# Fitting an antibody to the surface of a bacterial glutaredoxin

How does a protein grip a small nonpolar patch surrounded by charges of both signs? That is the problem posed by this site on a bacterial glutaredoxin. A phenylalanine, a cysteine, a proline and a tyrosine sit side by side, bordered by arginines and aspartates. A binder has to cover the middle while giving the polar rim something in exchange for the water it displaces.

Our binder is an antibody Fv, with a heavy chain (HC) and a light chain (LC). Its structures and changes in binding all come from computer prediction, with nothing measured at the bench.

Here is the target: MTAPVKLYTTRFCPYCVSAKRLLQNKHVDYLEISVDGDLNKRAEMTELSGRRTVPQIWIGDLHIGGFDELAALDRQGRLDSLLEQAQ

And here is the starting design: VH: QVQLQQSGPRLVRPSQTLSLTCAISGDSITSRGFFWSWIRQSPSRGLEWLGRTFAHDSEFNKYAVSVESRITVNPDTSRNQFTLQLNSVTPEDTALYYCARMPFEGVDDDDFDYWGQGTLVTVSS VL: QSALTQPASVSGSPGQSITISCTGTSSDDFLLDYIHWYQQHPDKAPKVLLYEISKRASGVSSRFSGSKSGNTASLTISGLQAEDQADYHCQSYDDDGYVVFGGGTKLTVL

Co-folded model of the target and the binder:
Amino acid sequence: MTAPVKLYTTRFCPYCVSAKRLLQNKHVDYLEISVDGDLNKRAEMTELSGRRTVPQIWIGDLHIGGFDELAALDRQGRLDSLLEQAQ
Amino acid sequence: QVQLQQSGPRLVRPSQTLSLTCAISGDSITSRGFFWSWIRQSPSRGLEWLGRTFAHDSEFNKYAVSVESRITVNPDTSRNQFTLQLNSVTPEDTALYYCARMPFEGVDDDDFDYWGQGTLVTVSS
Amino acid sequence: QSALTQPASVSGSPGQSITISCTGTSSDDFLLDYIHWYQQHPDKAPKVLLYEISKRASGVSSRFSGSKSGNTASLTISGLQAEDQADYHCQSYDDDGYVVFGGGTKLTVL
């Protein structure tokens, strides 16, 4: 039992809401790491992803990027197999 | 350099619709990471956020509860501007109106906000 | 009536330090996790001074600092100067994501 999907988020970011909704519709368990008011977590996200924006999403060790990248994988029919292989 | 330029009437009669436009230069209304907002200011209520638009998806438009039934904020991507429509105005809607670009909550951006010059709107017979 | 309470006015003399408070109505609310401070000179739009409690916007002097303790955020101005005379507004979000401003504080430099 692991959380193969990890997201760094803020509470009201539209891209974060959309990413979580996509994963919820696929019944995917995910670990959400809020950077709201947390300078250490925002610095951690920036170091690990090389990006300052939210969301930042991992499947296992693979950095997917933000919502646009996640949605593109889903539209291409590649997200489901990525989620299965990462487990 | 980002600039927000406001236009619209300075006098509106009660029961009419207040319409203001905010034209954007030096940035795109479709820039990622920002909401485009309307805020008003009066001596009795101070600064009051009215609402915002997100040009990519209107699902994320949001309006203050106090004006929710009367307000619309719309982007116009072809003209790089956004508008305020406030219906059925009363004298209590008299205020100095600002448009502004503001980042999402939690976004770390040194270039945080840009405001229009302000438009004093009087609602009077 | 604002969910963020500020004193209506504060005054100080040049060279002194002053503090402006911004107090939420609930200590468990996210309102105080994200406080921004805006400075507004007469006849000008507001402009962010500090964001996320203590981060200074670009070009803002280190004389401006911010902190939070319990249900209260504070803006401190050290080495007060005449140009600091302005209105100061705190701003956050309620639990539903609506933007909330404090009532504003008029700072007078004597």

Numbering runs sequentially along each chain, without an antibody scheme. At the start, HC phenylalanines gather around target Pro14, while the LC meets target Arg11, Phe12 and Asp36. Each trial makes one or more swaps in the current lead, the best design so far, and is judged against it.

## 1. LC p.Asp33Gln and LC p.Gly97Leu

We begin with two glancing contacts: LC Asp33, in CDR-L1, grazes target Gly37, and LC Gly97, in CDR-L3, brushes target Phe12. With both swapped, predicted binding is weaker.

The glutamine rests against target Gly37 and the leucine against target Arg11 and Phe12, but LC Asp95 loses its salt bridge to that arginine. The added packing may not repay the lost charge pair. We keep the starting design.

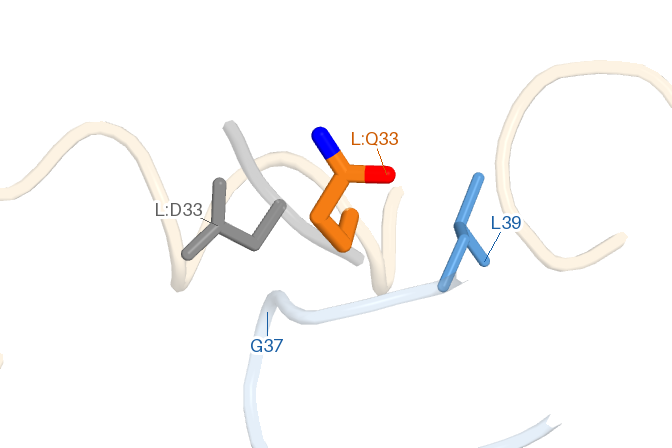
LC p.Asp33Gln near target Gly37 and Leu39, with the old binder laid onto the new pose, the old side chain gray, the new one orange and target residues blue. The close-ups each come from a single predicted structure, whose polar contacts are dashed; some don't hold up in repeat predictions, and the text doesn't count them.

## 2. HC p.Val107Ala and HC p.Asp109Ser

Neither HC Val107 nor HC Asp109, both in CDR-H3, has a steady partner on the target. Replacing them makes predicted binding stronger, and both swaps enter the current lead.

HC Ala107 now lies against target Arg42, and its backbone hydrogen-bonds to that residue and to the backbone of target Arg52. Nearby, HC Glu105 gains packing with target Tyr15 and a backbone bond to target Val54. HC Ser109 makes no steady contact. Perhaps smaller side chains let the loop settle closer, though we cannot divide the credit.

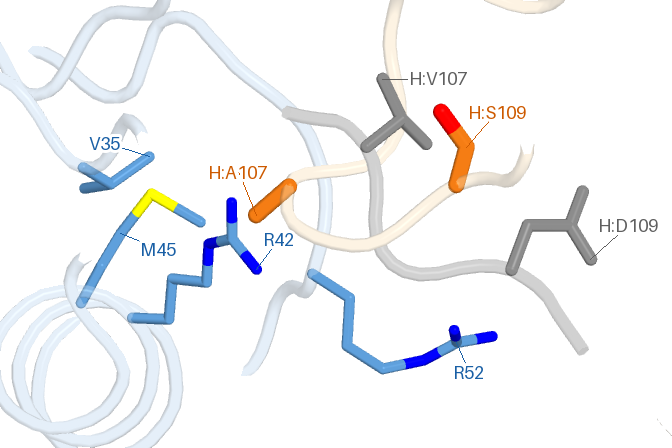
HC p.Val107Ala and HC p.Asp109Ser, with target Val35, Arg42, Met45 and Arg52.

## 3. HC p.Glu59Trp and LC p.Asp94Phe

HC Glu59, in CDR-H2, forms a salt bridge with target Arg21, while LC Asp94, in CDR-L3, only skims target Phe12. Turning both acids into aromatics weakens predicted binding.

The tryptophan leans on target Val17 and Arg21 without the charge pairing, and the phenylalanine still hardly reaches the target. HC Glu105 also trades its contacts at target Tyr15, Thr53 and Val54 for target Thr10. Either the missing bridge or this rearrangement could be responsible.

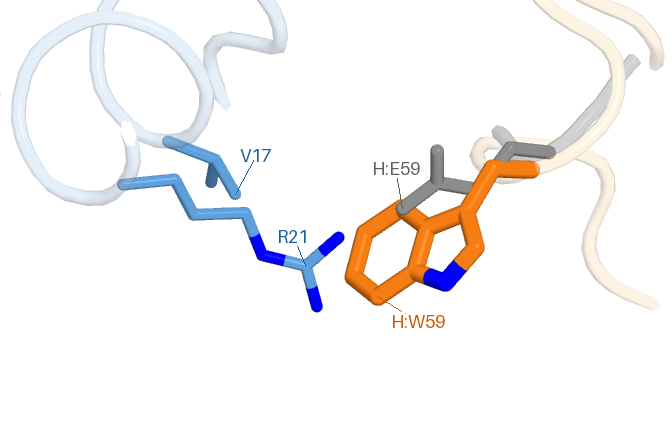
HC p.Glu59Trp beside target Val17 and Arg21.

## 4. HC p.Glu105Asn and LC p.Tyr34Phe

HC Glu105 sits against target Tyr15 and Thr53 and bonds, backbone to backbone, with target Val54. LC Tyr34, in CDR-L1, touches target Asp36 and hydrogen-bonds to it. Predicted binding comes out weaker for this pair.

The shorter asparagine only grazes those three partners, and the phenylalanine keeps its packing but has no hydroxyl for the hydrogen bond. Both sites give something up, so this trial alone cannot say which matters.

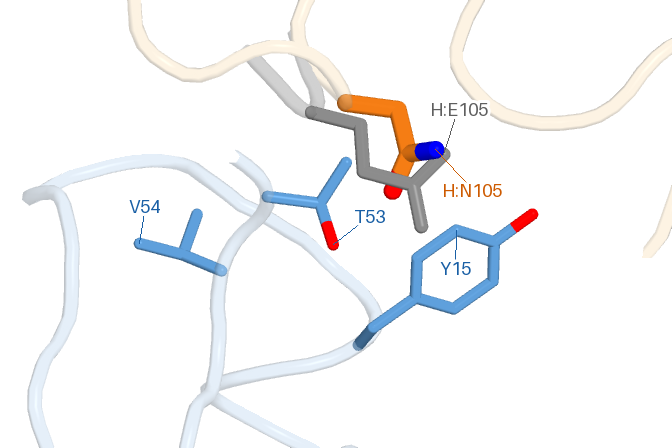
HC p.Glu105Asn with target Tyr15, Thr53 and Val54.

## 5. HC p.Phe104Met and LC p.Asp33Thr

HC Phe104, in CDR-H3, covers target Cys13, Pro14 and Tyr15, and in the current lead LC Asp33 rests on target Gly37. The two swaps give weaker predicted binding.

The threonine adds contact with target Asp36, but the methionine misses target Cys13, and neighboring HC Glu105 lets go of target Tyr15, Thr53 and Val54. A flexible chain may brace this loop less well than a flat ring, although the LC swap could contribute.

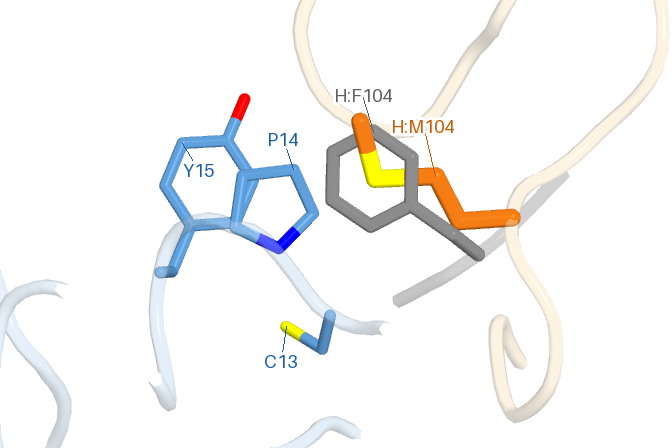
HC p.Phe104Met with target Cys13, Pro14 and Tyr15.

## 6. HC p.Arg32Pro

In CDR-H1, HC Arg32 does two jobs, lying against target Tyr15 and forming a salt bridge with target Asp68. With proline here, predicted binding is weaker.

Proline still meets the tyrosine but offers the aspartate no charge. Contacts also reshuffle around target Arg42 and Arg52, yet the lost bridge is the simplest explanation.

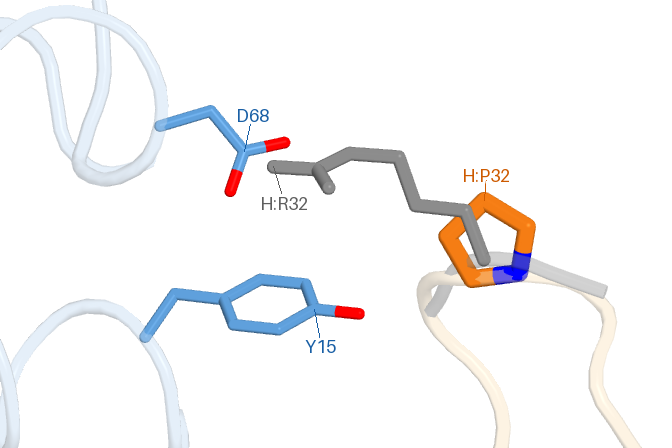
HC p.Arg32Pro near target Tyr15 and Asp68.

## 7. HC p.Ala107Ser

HC Ala107 nestles against target Arg42, with backbone hydrogen bonds to it and to target Arg52. Serine adds just one oxygen atom, and predicted binding weakens.

Of those contacts, only the bond to target Arg42 survives, and HC Asp108 also stops packing against that arginine. Since valine made no steady contact here, the position seems to suit a side chain that is both small and nonpolar.

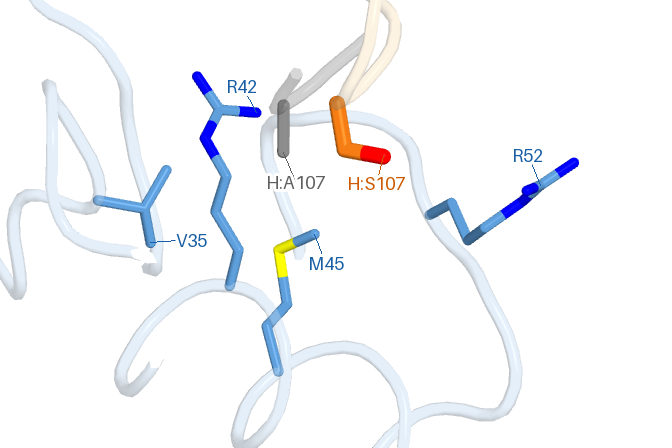
HC p.Ala107Ser among target Val35, Arg42, Met45 and Arg52.

## 8. HC p.Glu105Lys

Now we reverse the charge of HC Glu105, the residue that meets target Tyr15, Thr53 and Val54. Predicted binding is far weaker.

Lysine keeps the contact with target Thr53 and the backbone bond to target Val54, but loses target Tyr15. So that bond alone appears insufficient. A positive charge may also be unwelcome on a loop that passes target Arg42 and Arg52.

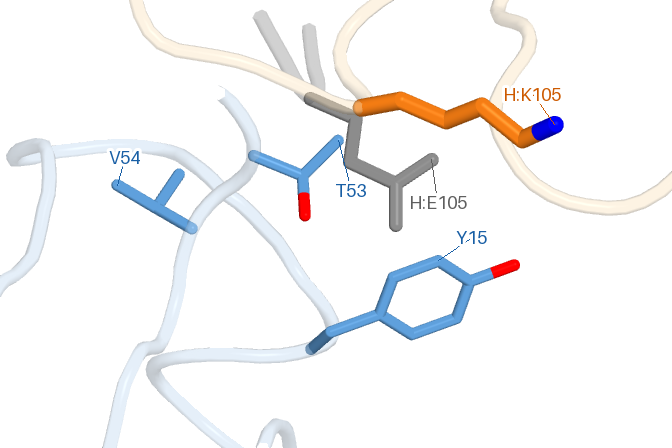
HC p.Glu105Lys with target Tyr15, Thr53 and Val54.

## 9. HC p.Phe35Val and HC p.Phe54Ser

HC Phe35, in CDR-H1, and HC Phe54, in CDR-H2, both press on target Pro14, and the latter also reaches target Tyr15. Without the two rings, predicted binding becomes much weaker.

The variant cannot be placed reliably on the target, so we have no new contacts to read. Aromatic faces pair well with proline rings, and these swaps probably remove much of the interface's nonpolar core.

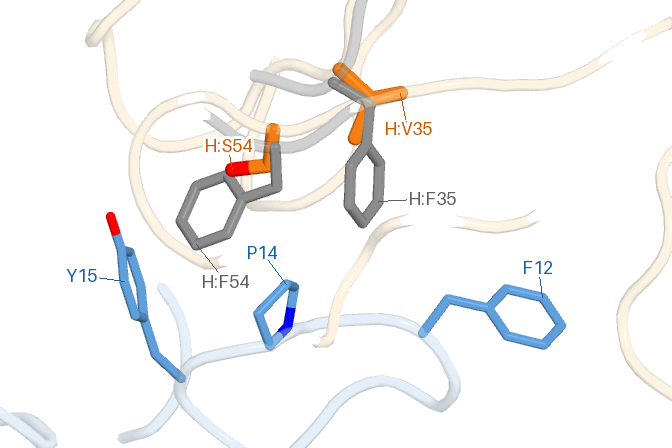
HC p.Phe54Ser and HC p.Phe35Val, with the variant laid onto the earlier design's pose beside target Phe12, Pro14 and Tyr15.

## 10. HC p.Phe54Thr and LC p.Leu31Val

Here HC Phe54, which lies over target Pro14 and Tyr15, changes together with LC Leu31, a CDR-L1 residue with no lasting target contact. The result is far weaker predicted binding.

Again, no trustworthy arrangement of the complex emerges. This trial and the previous one both put a small polar residue in place of HC Phe54, which suggests that the ring is an anchor, although neither tests it alone.

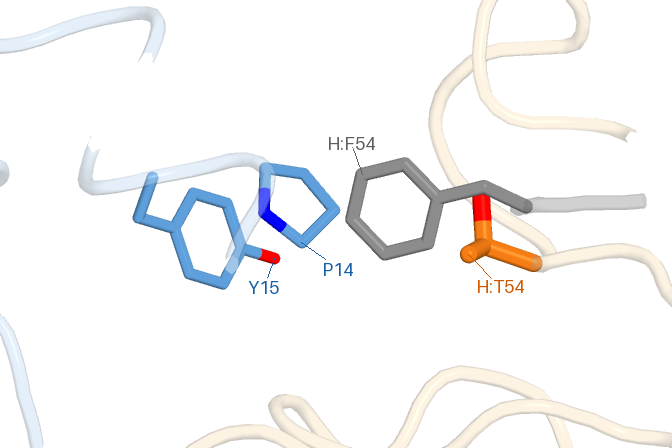
HC p.Phe54Thr with target Pro14 and Tyr15.

## 11. LC p.Asp33Lys

LC Asp33 rests on target Gly37, next door to the acidic target Asp36. Lysine strengthens predicted binding and joins the current lead.

The new side chain lies against both target residues. No salt bridge appears, but exchanging a negative charge for a positive one beside an aspartate plausibly helps. Glutamine and threonine offered no such charge, and each came with a second swap that obscures its own effect.

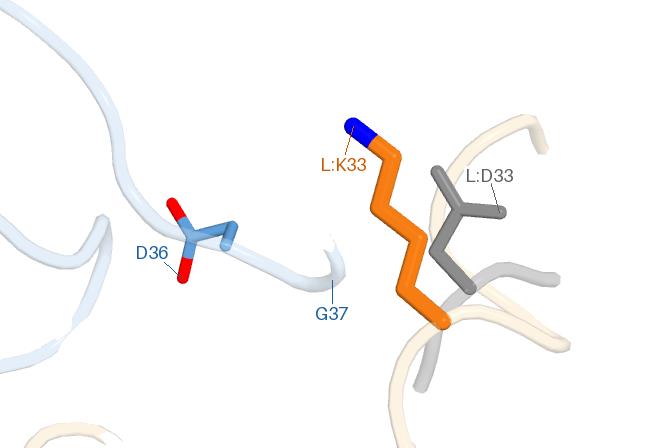
LC p.Asp33Lys beside target Asp36 and Gly37.

## 12. HC p.Phe104Tyr and LC p.Tyr34Asp

HC Phe104 spans target Cys13, Pro14 and Tyr15, while LC Tyr34 packs and hydrogen-bonds with target Asp36. After these swaps, predicted binding is much weaker.

The binder shifts on the target. The new tyrosine misses target Tyr15, the aspartate pairs with target Arg42, and HC Gly33 and HC Glu105 lose their backbone hydrogen bonds. An extra hydroxyl may crowd the core, or the new acid may be pushed away from target Asp36.

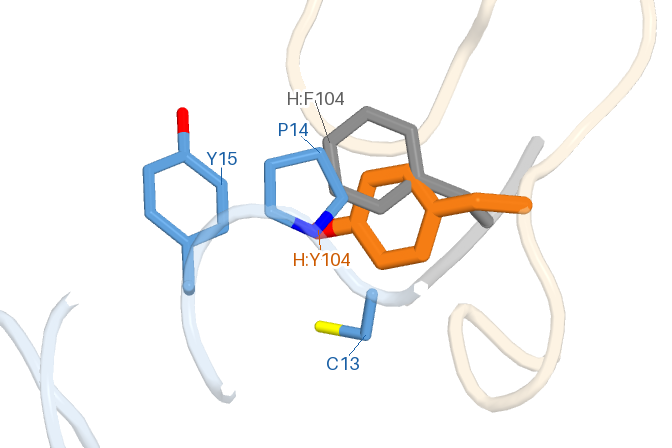
HC p.Phe104Tyr with target Cys13, Pro14 and Tyr15.

## 13. LC p.Asp94Gly

LC Asp94 makes only passing contact with target Phe12. Removing its side chain leaves predicted binding about the same, and the current lead keeps aspartate.

Glycine skims the same target residue, as phenylalanine did earlier. This side chain seems to contribute little to the interface.

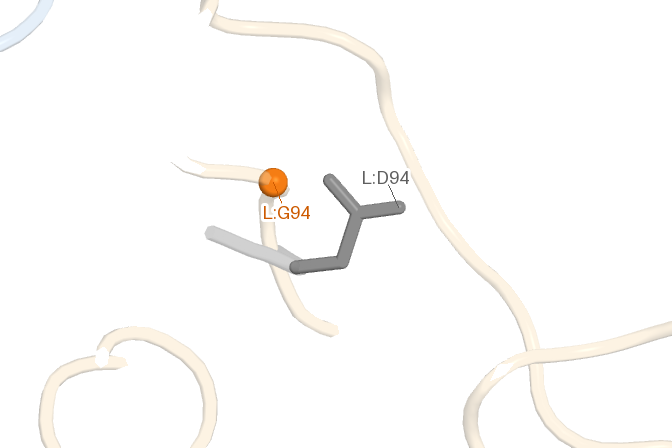
LC p.Asp94Gly, with no target residue close enough to be drawn.

## 14. LC p.Tyr34Leu

This time LC Tyr34 changes alone, putting its packing and hydrogen bond with target Asp36 to the test. Predicted binding is essentially unchanged, and tyrosine stays.

Leucine merely brushes target Asp36 and Gly37, so the tyrosine's contacts look dispensable. That points toward the HC swap as the cost in trial 4, though it does not show that an acid here is harmless.

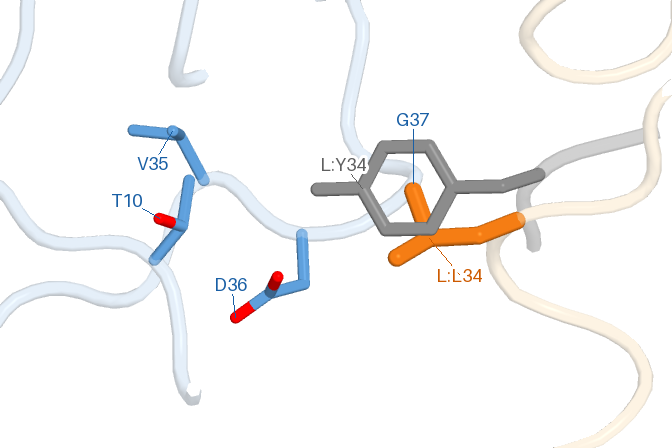
LC p.Tyr34Leu near target Thr10, Val35, Asp36 and Gly37.

## 15. HC p.Arg32Glu

We return to HC Arg32, which lies along target Tyr15 and pairs with target Asp68. Reversing its charge makes predicted binding far weaker.

Glutamate touches target Tyr15 and hydrogen-bonds to it, but the binder moves, and HC Gly33, Phe104 and Glu105 all lose their contacts with that tyrosine. Proline removed the attraction to target Asp68; glutamate probably adds repulsion, which would fit the larger penalty.

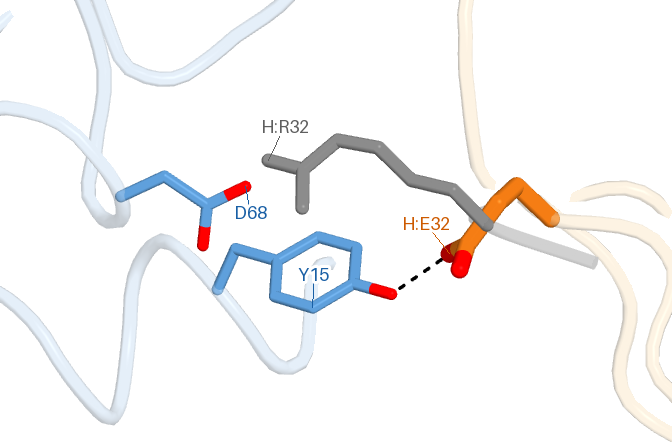
HC p.Arg32Glu near target Tyr15 and Asp68.

## 16. HC p.Asp110His and LC p.Tyr93Leu

Neither HC Asp110, in CDR-H3, nor LC Tyr93, in CDR-L3, touches the target consistently. Together the swaps yield stronger predicted binding, and both pass into the current lead.

The histidine still has no steady partner, and the leucine only grazes target Phe12. These contacts do not explain the gain. An effect on loop shape or overall charge is possible, but we cannot credit either swap alone.

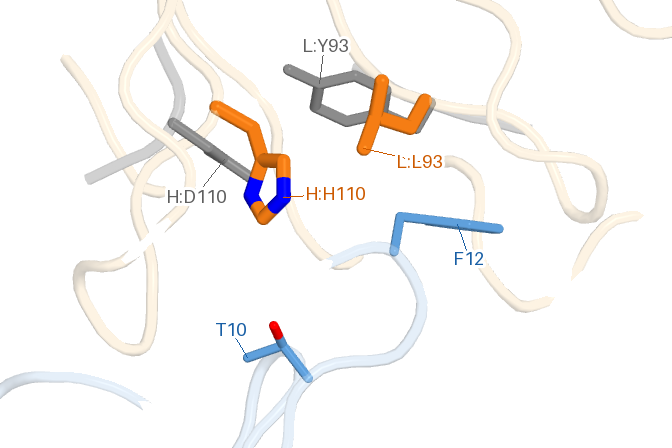
LC p.Tyr93Leu and HC p.Asp110His, with target Thr10 and Phe12.

## 17. HC p.Glu105Gly and HC p.Ala107Val

HC Glu105 meets target Tyr15, Thr53 and Val54, while HC Ala107 engages target Arg42 and the backbone of target Arg52. Predicted binding weakens when both are replaced, so neither swap is kept.

Glycine scarcely reaches target Thr53 and Val54, and valine, as in the starting design, finds no steady contact. Both backbone-to-backbone bonds disappear, suggesting again that these side chains help seat the main chain of CDR-H3.

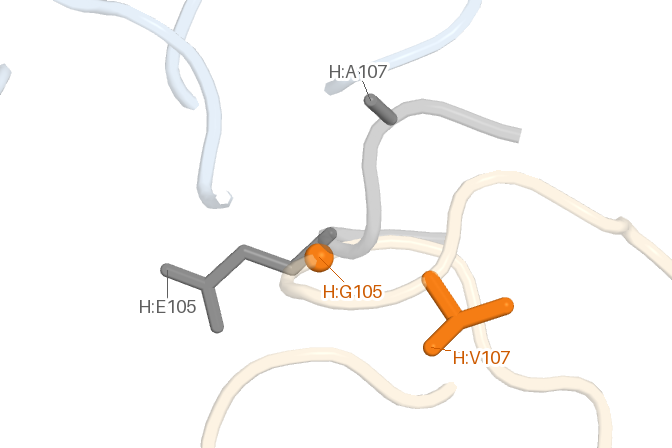
HC p.Ala107Val and HC p.Glu105Gly, with the old binder laid onto the new pose and no target residue close enough to be drawn.

## What this target wants from a binder

The best design overall comes from trial 16 and carries HC p.Val107Ala, HC p.Asp109Ser, HC p.Asp110His, LC p.Asp33Lys and LC p.Tyr93Leu. Its predicted binding is far stronger than the starting design's, and its interface is modelled with confidence.

Here is its sequence: VH: QVQLQQSGPRLVRPSQTLSLTCAISGDSITSRGFFWSWIRQSPSRGLEWLGRTFAHDSEFNKYAVSVESRITVNPDTSRNQFTLQLNSVTPEDTALYYCARMPFEGADSHDFDYWGQGTLVTVSS VL: QSALTQPASVSGSPGQSITISCTGTSSDDFLLKYIHWYQQHPDKAPKVLLYEISKRASGVSSRFSGSKSGNTASLTISGLQAEDQADYHCQSLDDDGYVVFGGGTKLTVL

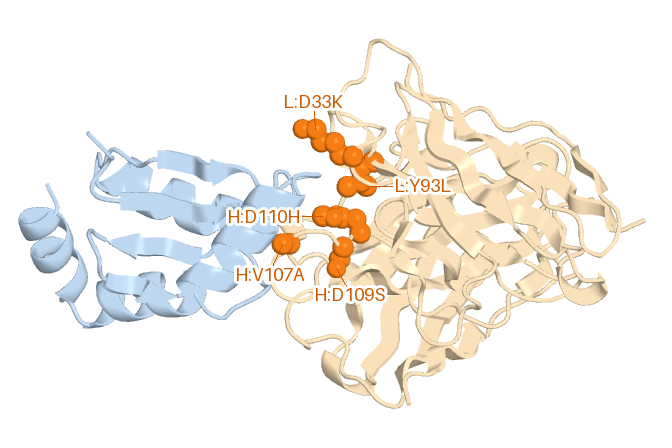
The whole final complex, with the target pale blue, the binder pale orange and side chains that differ from the start as orange spheres.

At the center, the predictions favor aromatic cover. HC Phe35, Phe54, Phe60 and Phe104 all meet target Pro14, and between them reach target Cys13, Tyr15 and Val17. Alongside, they favor a closely seated CDR-H3, with glutamate at HC 105 and a small, nonpolar alanine at HC 107, whose backbones bond to target Val54 and Arg52.

Around the rim, they favor complementary charge: HC Arg32 for target Asp68, HC Glu59 for target Arg21, and LC Lys33 beside target Asp36. HC Asp108 pairs with target Arg42, and LC Phe30 covers target Arg11 and Phe12, although neither is varied here. There is more latitude at LC 34, which tolerates leucine, and LC 94, which tolerates glycine.

What the predictions most clearly disfavor is reversing the charge at HC 32 or HC 105. They also argue against a polar or bulkier residue at HC 107 and, on the evidence of paired swaps, against replacing the central phenylalanines with smaller, more flexible or more polar side chains.